# Reading a nanobody interface with prefoldin subunit alpha

The starting design is a nanobody that lies against the helices of its target, prefoldin subunit alpha from Ignisphaera.

Target sequence: MSIEDRKKLEEAINEITAQLNELREAIQMVQNRIAAISSELNELRLAFETLNTIEKYGGQREALLALDRRGYAYIRANITVSDRAIVHIGQDIYVSLPLDKAKSVLSMRERDLLSALREAEAEFRKLNDIYTQLQKKLQEYVTALTQQQQSQHTAG

Starting nanobody: QVQLQESGGGLVQAGGSLRLSCAASRSIYGVKSMNWYRQPPGMQRELVATIISSGNTKYADSVKGRFTISRDRARNTVYLQMNSLKPEDTGVYYCNADLSLVGLDYDEDYWGQGTQVTVSS

In silico complex, binder last:
């Protein structure tokens, strides 16, 4: 293998390394999107379960209101449970709806989020496949460079 | 596949400014270069600005000092800031992405549909 061939191999290794870094960034962005969608789904499902509970009980109830998400503090309150809920439908728009309609809106939102999640997961798998293929190519070039150096030492 | 969509064109008086945006439909990888071209009325498409993967930029002599190309990786968007516009800058501006991955069968060339820029005297 000539000096020119070794230089081309080293240049390819450098370029692949830069491309792997670029792919790692893209993968991280898709992972962040998956995490955000998953978090939104969890909150949506909690809202849906709360609406189911409210629909079941109705009227005025004594309840413990959590003051934080970690359960550090509660207060006792009397809650008037309405037959309507105010739901977020997007872009800071909230509407008051009967409970069955509110649940339908949340179910439609869940369907949209699940579709977006499937798309992001498919993109994640595609990017990881490409990353793996590029890593294998990098290893091939590194192995070829190492074998050239070994061949020079044994020939010498 | 990647779809590129340009925006930000319009009618502007000479001496004015416009900022063009080119949004990619998804994350792009293997970027060798992102480019802006323009096609003046009745003329061939010509290269205006290039940004390569390292961040280095290159400009046509006719726009050097007036135009700036930049890339926002988080938004998958490339910008062309056009200042001190002249009537000869009039044309359709196209976004182009030249993609390849070393050692793999991946070599792609994507074009947007273009956005009209009209500079009146």
């Amino acid at each position: 293998m000539s000096i020119e061939d070794r230089k081309k191999l080293e240049e390819a290794i450098n370029e692949i390394t830069a491309q792997l870094n670029e792919l790692r960034e893209a993968i991280q962005m898709v992972q962040n999107r998956i995490a955000a969608i998953s978090s939104e789904l969890n909150e949506l499902r909690l809202a849906f379960e709360t609406l189911n509970t409210i629909e079941k009980y109705g009227g005025q109830r004594e309840a413990l209101l959590a003051l934080d998400r970690r359960g550090y503090a509660y207060i006792r309150a009397n809650i008037t449970v309405s037959d309507r809920a105010i739901v977020h439908i997007g872009q800071d728009i909230y509407v008051s709806l009967p409970l069955d309609k509110a649940k339908s809106v949340l179910s439609m939102r869940e369907r949209d989020l699940l579709s977006a999640l499937r798309e992001a997961e498919a993109e994640f798998r595609k990017l990881n496949d490409i990353y793996t293929q590029l890593q294998k190519k990098l290893q091939e070039y590194v192995t070829a460079l190492t074998q050239q150096q070994q061949s020079q030492h044994t020939a010498g | 596949q990647v779809q590129l969509q340009e925006s930000g064109g319009g009618l502007v008086q000479a001496g004015g400014s416009l900022r063009l945006s080119c949004a990619a439909s998804r994350s792009i990888y293997g970027v060798k270069s992102m480019n802006w071209y323009r096609q003046p009325p009745g003329m061939q498409r010509e290269l205006v600005a290039t940004i390569i993967s390292s961040g280095n930029t290159k400009y046509a002599d006719s726009v050097k000092g007036r135009f700036t190309i930049s890339r926002d990786r988080a938004r998958n968007t490339v910008y062309l800031q056009m200042n001190s516009l002249k009537p000869e800058d009039t044309g359709v501006y196209y976004c182009n992405a030249d993609l390849s991955l070393v050692g793999l069968d991946y070599d792609e060339d994507y074009w947007g549909q273009g956005t009209q820029v009209t500079v009146s005297s």

Numbering runs sequentially along each chain rather than following an antibody scheme. In the binder's CDR1 loop, Ser27 rests on target Ala26, and Tyr29 on target Leu23, Leu127 and Ile130. The Gly30 backbone hydrogen-bonds to target Glu22, which also forms salt bridges with the binder's framework residues Arg71 and Arg73. In CDR3, Ser100, Leu101 and Val102 gather around target Gln19, while Leu104 lies against target Gln133 and Leu134.

Every structure and effect here is computed by a prediction model, not measured. Each trial makes substitutions in the parent sequence, the best design up to that point.

## Trial 1: G30S and S100I

Problem: Binder Gly30 and Ser100 hydrogen-bond through their backbones to target Glu22 and Gln19, respectively. What happens when G30S and S100I enlarge both?

Solution: The pair is predicted to impair binding severely, and no reliable pose emerges. Either side chain might disturb a backbone that must approach the target closely, but their effects cannot be separated.

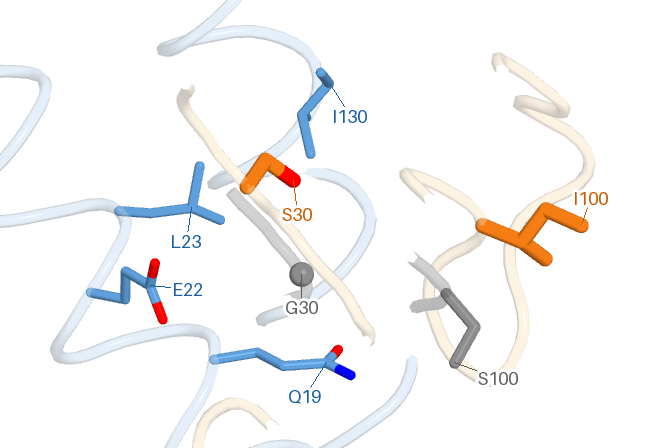
G30S and S100I near target Gln19, Glu22, Leu23 and Ile130, with old side chains in gray, new ones in orange and target residues in blue. Dashes in these pictures mark polar contacts in a single prediction; the text follows the consensus of the predictions, so the two can differ.

## Trial 2: N56R and L101W

Problem: Binder Asn56, in CDR2, has no consistent partner, while Leu101 touches target Gln19 and Leu134. How do N56R and L101W fare?

Solution: Together they are computed to be favorable, and both enter the parent sequence. Arg56 forms a salt bridge with target Glu25, and Trp101 keeps the leucine's contacts while adding target Leu23 and Ile130. Charge pairing and broader hydrophobic burial could each contribute.

The pose also shifts. Binder Tyr29 leaves target Leu23, Leu127 and Ile130, settles against target Ala122, and joins binder Ser27 in hydrogen-bonding to target Glu119.

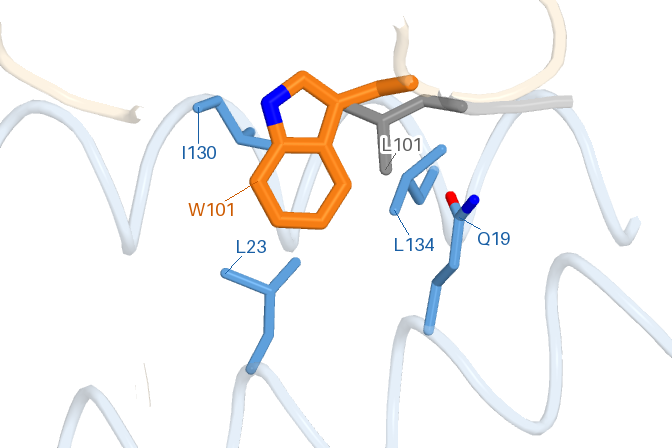
L101W beside target Gln19, Leu23, Ile130 and Leu134.

## Trial 3: G30S

Problem: The backbone of binder Gly30 now hydrogen-bonds to target Glu123. What does G30S do alone in this setting?

Solution: It is computed to be strongly unfavorable, leaving the binder's placement uncertain. Glycine may be needed because it takes so little room, or because it permits backbone angles that strain other residues.

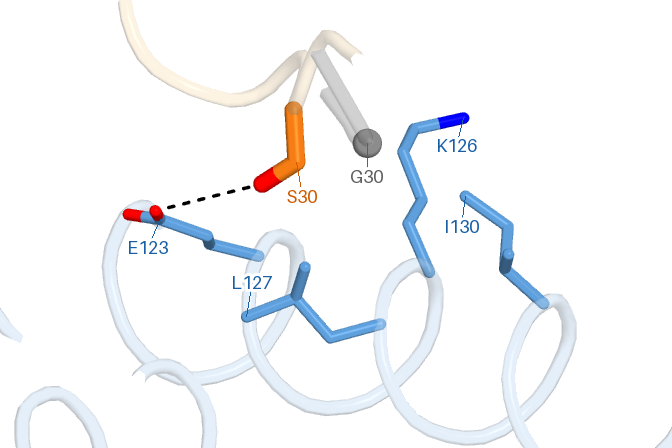
G30S with target Glu123, Lys126, Leu127 and Ile130.

## Trial 4: Y29N and L104P

Problem: Binder Tyr29 hydrogen-bonds to target Glu119 and lies along Glu119, Ala122, Glu123 and Lys126. Binder Leu104 contacts target Gln133 and Leu134. What follows from Y29N with L104P?

Solution: Predicted binding is greatly impaired, with no dependable pose. Asparagine lacks the ring's broad surface, and proline restricts the backbone, so either could be responsible.

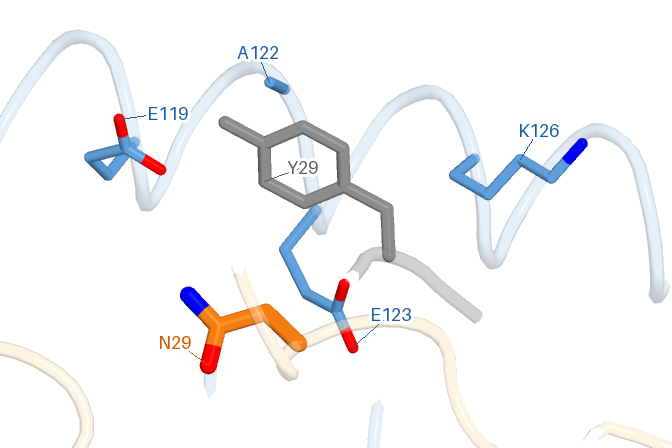
Y29N laid onto the earlier design's pose, near target Glu119, Ala122, Glu123 and Lys126.

## Trial 5: S27R

Problem: Binder Ser27 hydrogen-bonds to target Glu119. What is the effect of S27R, which puts a positive charge there?

Solution: The substitution is computed to be unfavorable. Arg27 finds no lasting partner, and the pose shifts. Binder Arg26 pairs with target Glu123, but Tyr29 trades its Glu119 hydrogen bond and its packing against Ala122 and Glu123 for target Glu22 and Ala26. A short side chain probably suits the parent's CDR1 placement better.

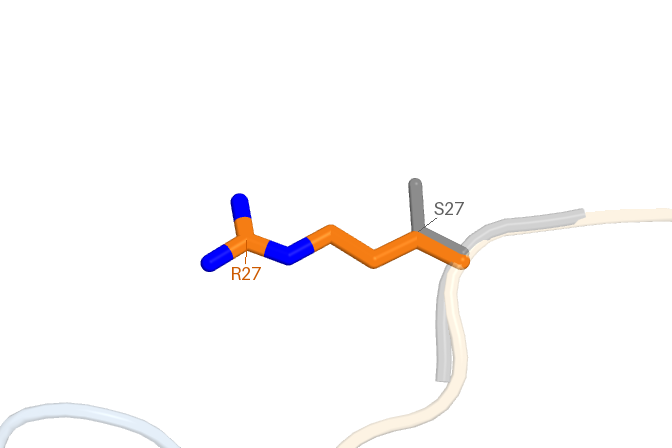
S27R, with the old binder laid onto the new pose and no target residue near enough to draw.

## Trial 6: I28P and Y106W

Problem: Binder Ile28 only grazes target Glu123, while Tyr106 rests on target Ile130 and hydrogen-bonds to Gln133. How does the interface respond to I28P and Y106W?

Solution: The combination is predicted to impair binding sharply. Pro28 still grazes Glu123, and Trp106 merely brushes target Asp129 and Gln133. The lost tyrosine contacts may matter, but proline could instead be straining CDR1.

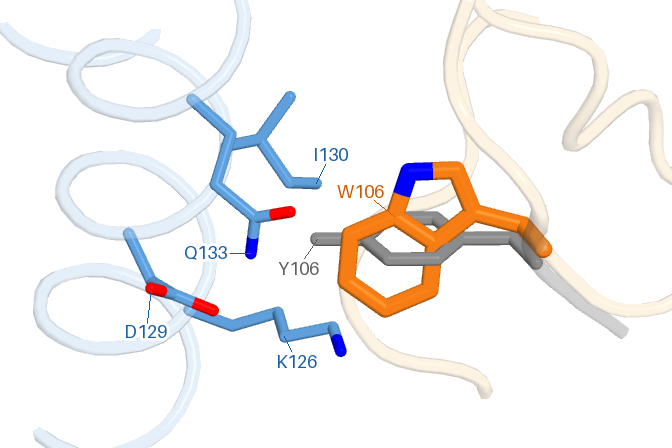
Y106W among target Lys126, Asp129, Ile130 and Gln133.

## Trial 7: I52L and Y106D

Problem: Binder Ile52 sits against target Glu22, and Tyr106 engages target Ile130 and Gln133. What comes of I52L with Y106D?

Solution: The computed effect is about neutral, so the parent sequence stays. Leu52 keeps the Glu22 contact, Asp106 has no stable partner, and binder Ser54 gains a hydrogen bond to Glu22. Tyr106 seems dispensable, unless that new bond offsets its loss.

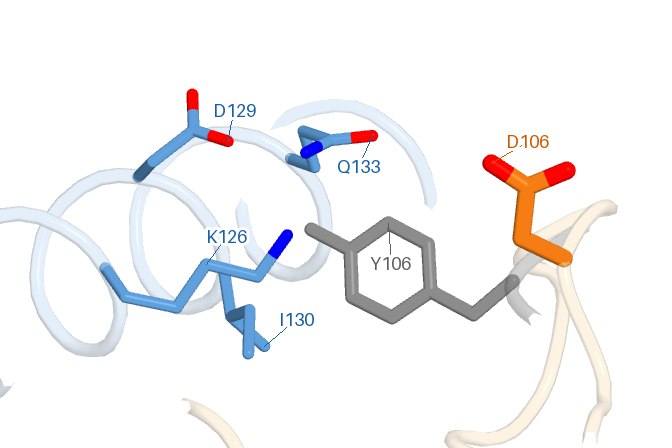
Y106D with target Lys126, Asp129, Ile130 and Gln133.

## Trial 8: I28K

Problem: Binder Ile28 makes only glancing contact with the acidic target residue Glu123. What does I28K bring?

Solution: It is predicted to impair binding. Lys28 forms no persistent contact, so no salt bridge results. So small a contact change explains little; isoleucine may help shape the loop itself.

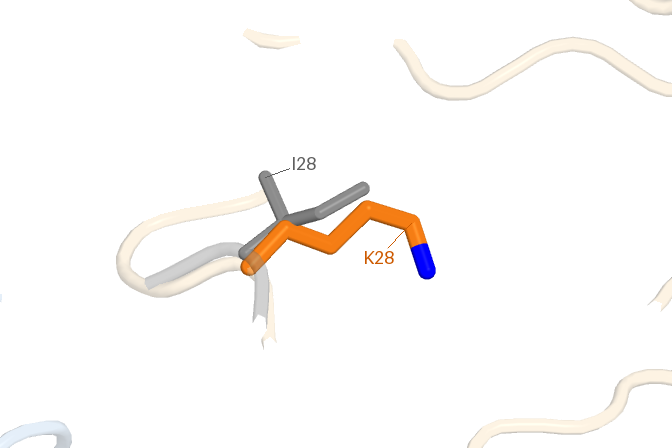
I28K, with no target residue close enough to be shown.

## Trial 9: V102I

Problem: Binder Val102 nestles against target Glu15, Ile16 and Gln19, and its backbone hydrogen-bonds to Gln19. How much does the extra carbon of V102I matter?

Solution: The change is computed to be highly unfavorable. Ile102 keeps these contacts, yet binder Ser27 loses its bond to target Glu119, and Tyr29 loses its packing against target Ala122 and Lys126. Extra bulk in CDR3 may nudge the binder enough to loosen CDR1.

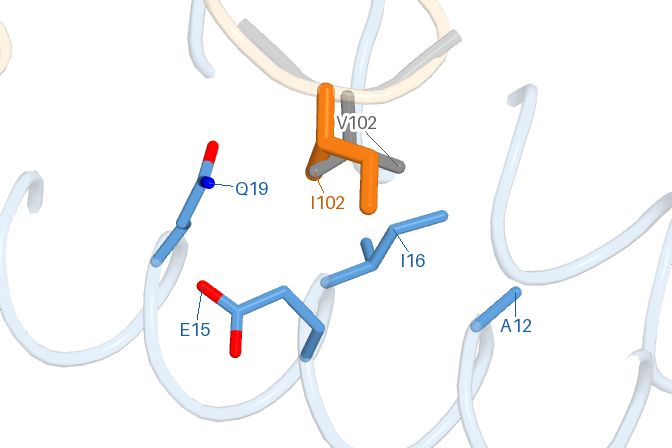
V102I against target Ala12, Glu15, Ile16 and Gln19.

## Trial 10: I28Y and S54L

Problem: Binder Ile28 skims target Glu123, and Ser54 touches target Glu25. How do the larger side chains of I28Y and S54L fare?

Solution: This pair is computed to be unfavorable. Leu54 spreads across target Glu25, Ala26 and Met29, but Tyr28 has no regular contact, and binder Ile52 loses target Glu22. Replacing Ile28 may again be costly, though neither substitution is isolated here.

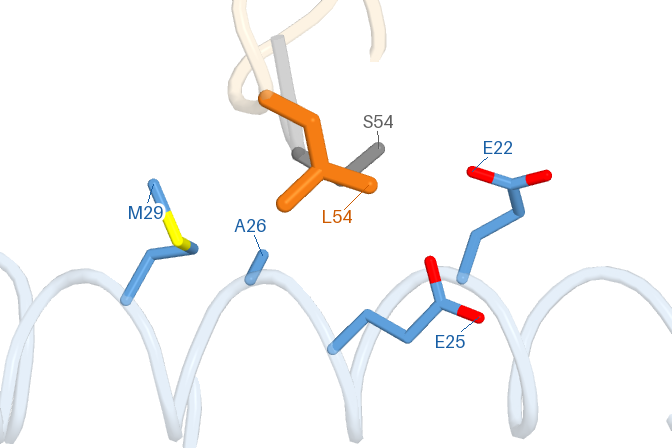
S54L near target Glu22, Glu25, Ala26 and Met29.

## Trial 11: S53M

Problem: Binder Ser53 scarcely reaches target Ala26. What does S53M do to this part of CDR2?

Solution: Predicted binding is essentially unchanged, and the substitution is not kept. Met53 packs against target Glu22, Leu23 and Ala26, but the cost of ordering a long, flexible side chain may cancel the added burial.

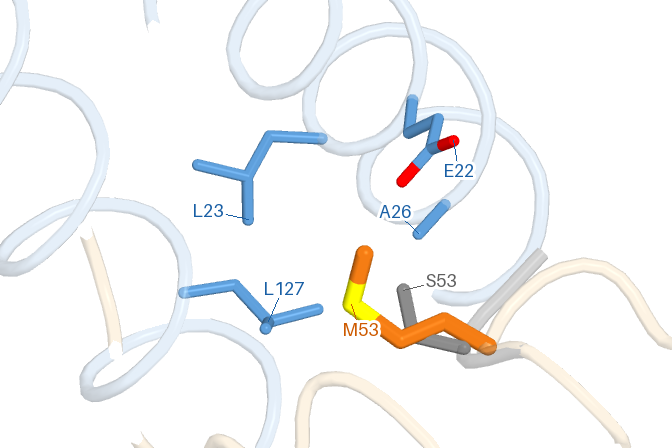
S53M with target Glu22, Leu23, Ala26 and Leu127.

## Trial 12: G30R

Problem: Binder Gly30 offers its backbone to target Glu123. What happens when G30R places a positive side chain beside this acid?

Solution: A large impairment of binding is predicted, and no convincing pose remains. Since serine has the same effect, the likely issue is space or backbone geometry, which a complementary charge cannot repair.

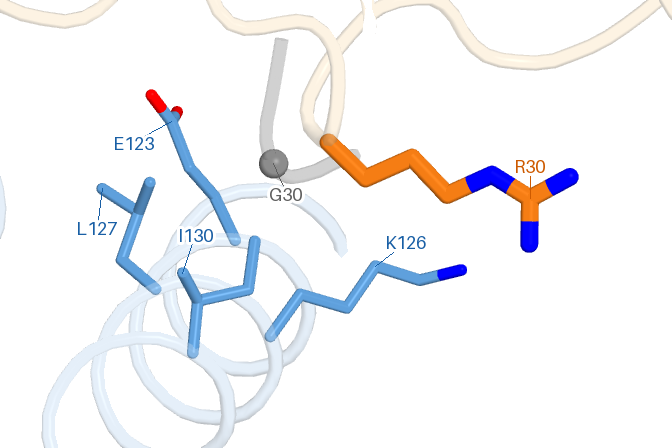
G30R beside target Glu123, Lys126, Leu127 and Ile130.

## Trial 13: R56K

Problem: Binder Arg56 forms a salt bridge with target Glu25. How does R56K, which keeps the charge, compare?

Solution: Lysine is computed to be far less favorable, and the complex cannot be placed with confidence. Charge alone appears insufficient. Arginine's longer reach and flat guanidinium group, with its several hydrogen-bond donors, may be what this acidic patch needs.

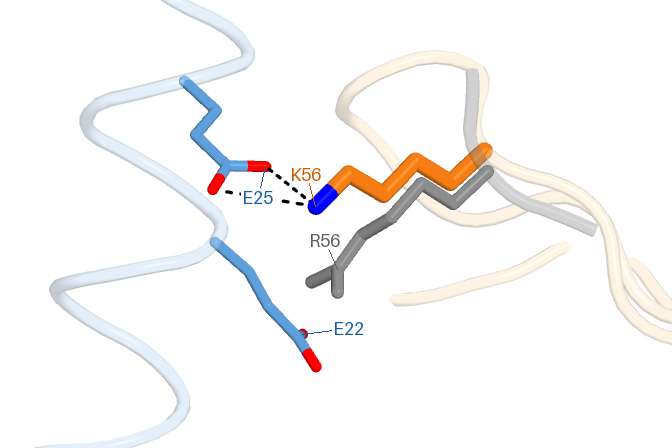
R56K with target Glu22 and Glu25.

## Trial 14: Y29W

Problem: Binder Tyr29 covers target Glu119, Ala122, Glu123 and Lys126 and hydrogen-bonds to Glu119. What does Y29W, an exchange of aromatic rings, do?

Solution: It is predicted to impair binding drastically and yields no trustworthy pose. Tryptophan is wider and has no hydroxyl, so the site probably depends on tyrosine's particular shape and polar tip.

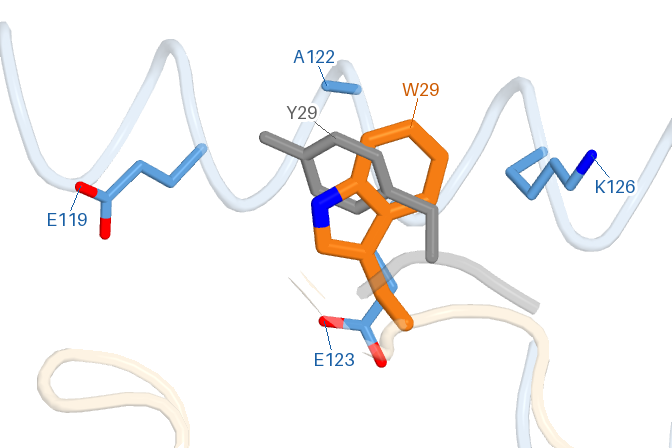
Y29W against target Glu119, Ala122, Glu123 and Lys126.

## Trial 15: I52F and G103F

Problem: Binder Ile52 contacts target Glu22, and Gly103 lightly touches target Lys137 and Tyr141. What results from I52F with G103F?

Solution: The pair is computed to be roughly neutral and is not carried forward. Phe103 packs against target Ala12, Ile16, Lys137 and Tyr141, and binder Ser54 gains a hydrogen bond to Glu22. However, Phe52 only brushes Glu22, and binder Trp101 loses target Leu134. Gains and losses plausibly balance.

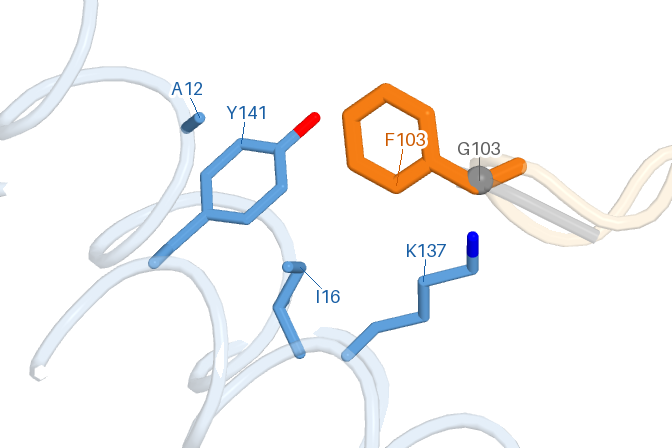
G103F among target Ala12, Ile16, Lys137 and Tyr141.

## Trial 16: S27R and I52M

Problem: Binder Ser27 hydrogen-bonds to target Glu119, and Ile52 leans on target Glu22. How does S27R behave alongside I52M?

Solution: Together they are predicted to impair binding. In a shifted pose, Arg27 forms a salt bridge with target Glu25, and the binder's Ser100 backbone bonds to target Gln19, while Met52 has no steady partner. Binder Tyr29 moves to target Ala26, giving up its Glu119 bond and its packing against Ala122 and Glu123. As with S27R alone, displacing CDR1 seems to outweigh the gains.

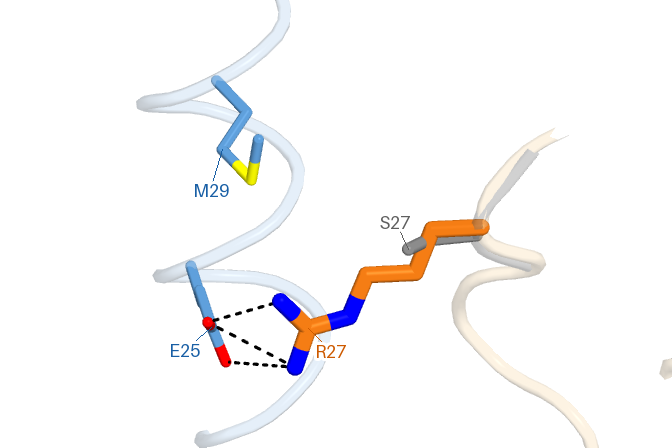
S27R near target Glu25 and Met29, with the old binder laid onto the new pose.

## Trial 17: S53V

Problem: Binder Ser53 sits at the edge of contact with target Ala26. What is the effect of S53V?

Solution: Valine is predicted to improve binding and joins the parent sequence. Val53 packs against target Glu22, Ala26 and Leu127, and binder Ser54 now touches and hydrogen-bonds to Glu22. CDR3 gives up a little: Trp101 loses target Leu134, Val102 loses target Ile16, and Tyr106 loses its bond to target Gln133. Compact, branched valine probably fills the gap with less flexibility to surrender than methionine.

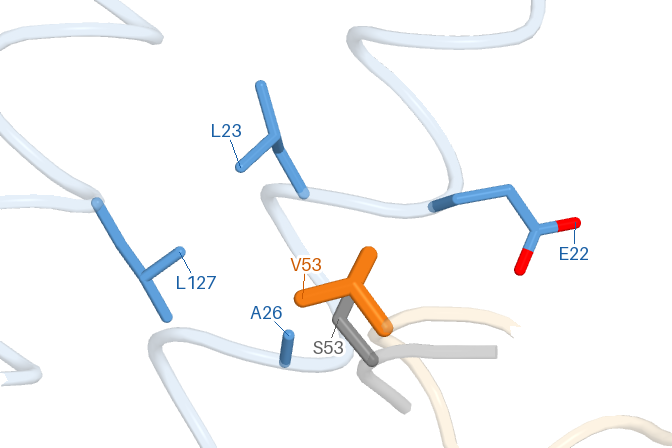
S53V with target Glu22, Leu23, Ala26 and Leu127.

## Trial 18: R56M and L104R

Problem: Binder Arg56 now forms salt bridges with target Glu22 and Glu25, while Leu104 rests on target Gln133 and Leu134. What happens with R56M and L104R?

Solution: The pair is computed to be very unfavorable. The binder adopts a different pose, with Met56 against target Glu11 and Arg104 lacking a consistent partner. Losing the salt bridges or putting charge at a hydrophobic contact could each explain this.

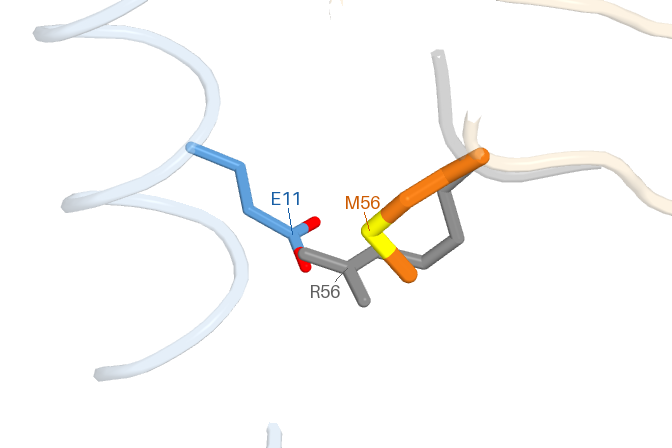
R56M beside target Glu11, with the old binder laid onto the new pose.

## What the target asks of a binder

The best design comes from trial 17 and carries S53V, N56R and L101W. It is predicted to bind far better than the start, although its modelled interface is only moderately confident.

Final nanobody: QVQLQESGGGLVQAGGSLRLSCAASRSIYGVKSMNWYRQPPGMQRELVATIIVSGRTKYADSVKGRFTISRDRARNTVYLQMNSLKPEDTGVYYCNADLSWVGLDYDEDYWGQGTQVTVSS

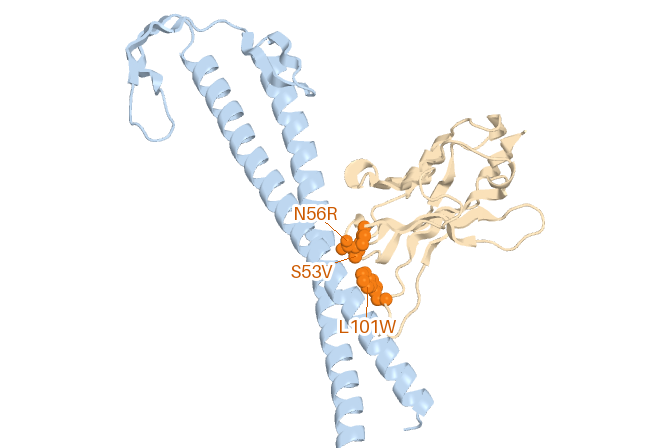
The whole final complex, with the target in pale blue, the binder in pale orange and side chains that differ from the start as orange spheres.

In CDR1, the predictions favor a small hydrogen-bonding serine at 27, isoleucine at 28, tyrosine at 29 and glycine at 30. This loop fits the target helix from Glu119 to Lys126, with the binder's framework Arg73 also pairing with Glu123.

In CDR2, they favor a compact hydrophobic side chain at 53, against target Ala26 and Leu127, and specifically arginine at 56, facing target Glu22 and Glu25. Binder Ser54 adds a hydrogen bond to Glu22.

In CDR3, the favored design places a large aromatic at 101 over target Gln19, Leu23 and Ile130, valine at 102 with its backbone bonded to Gln19, and leucine at 104 against target Gln133 and Leu134. The preferences at 101 and 104 rest only on paired substitutions, as does the apparent tolerance at 52, 103 and 106.

The predictions argue against giving position 30 a side chain, enlarging 27 or 102, and treating tryptophan at 29 or lysine at 56 as safe replacements. They also discourage adding positive charge to CDR1 merely because an acid is nearby, especially when it pulls Tyr29 away from its helix.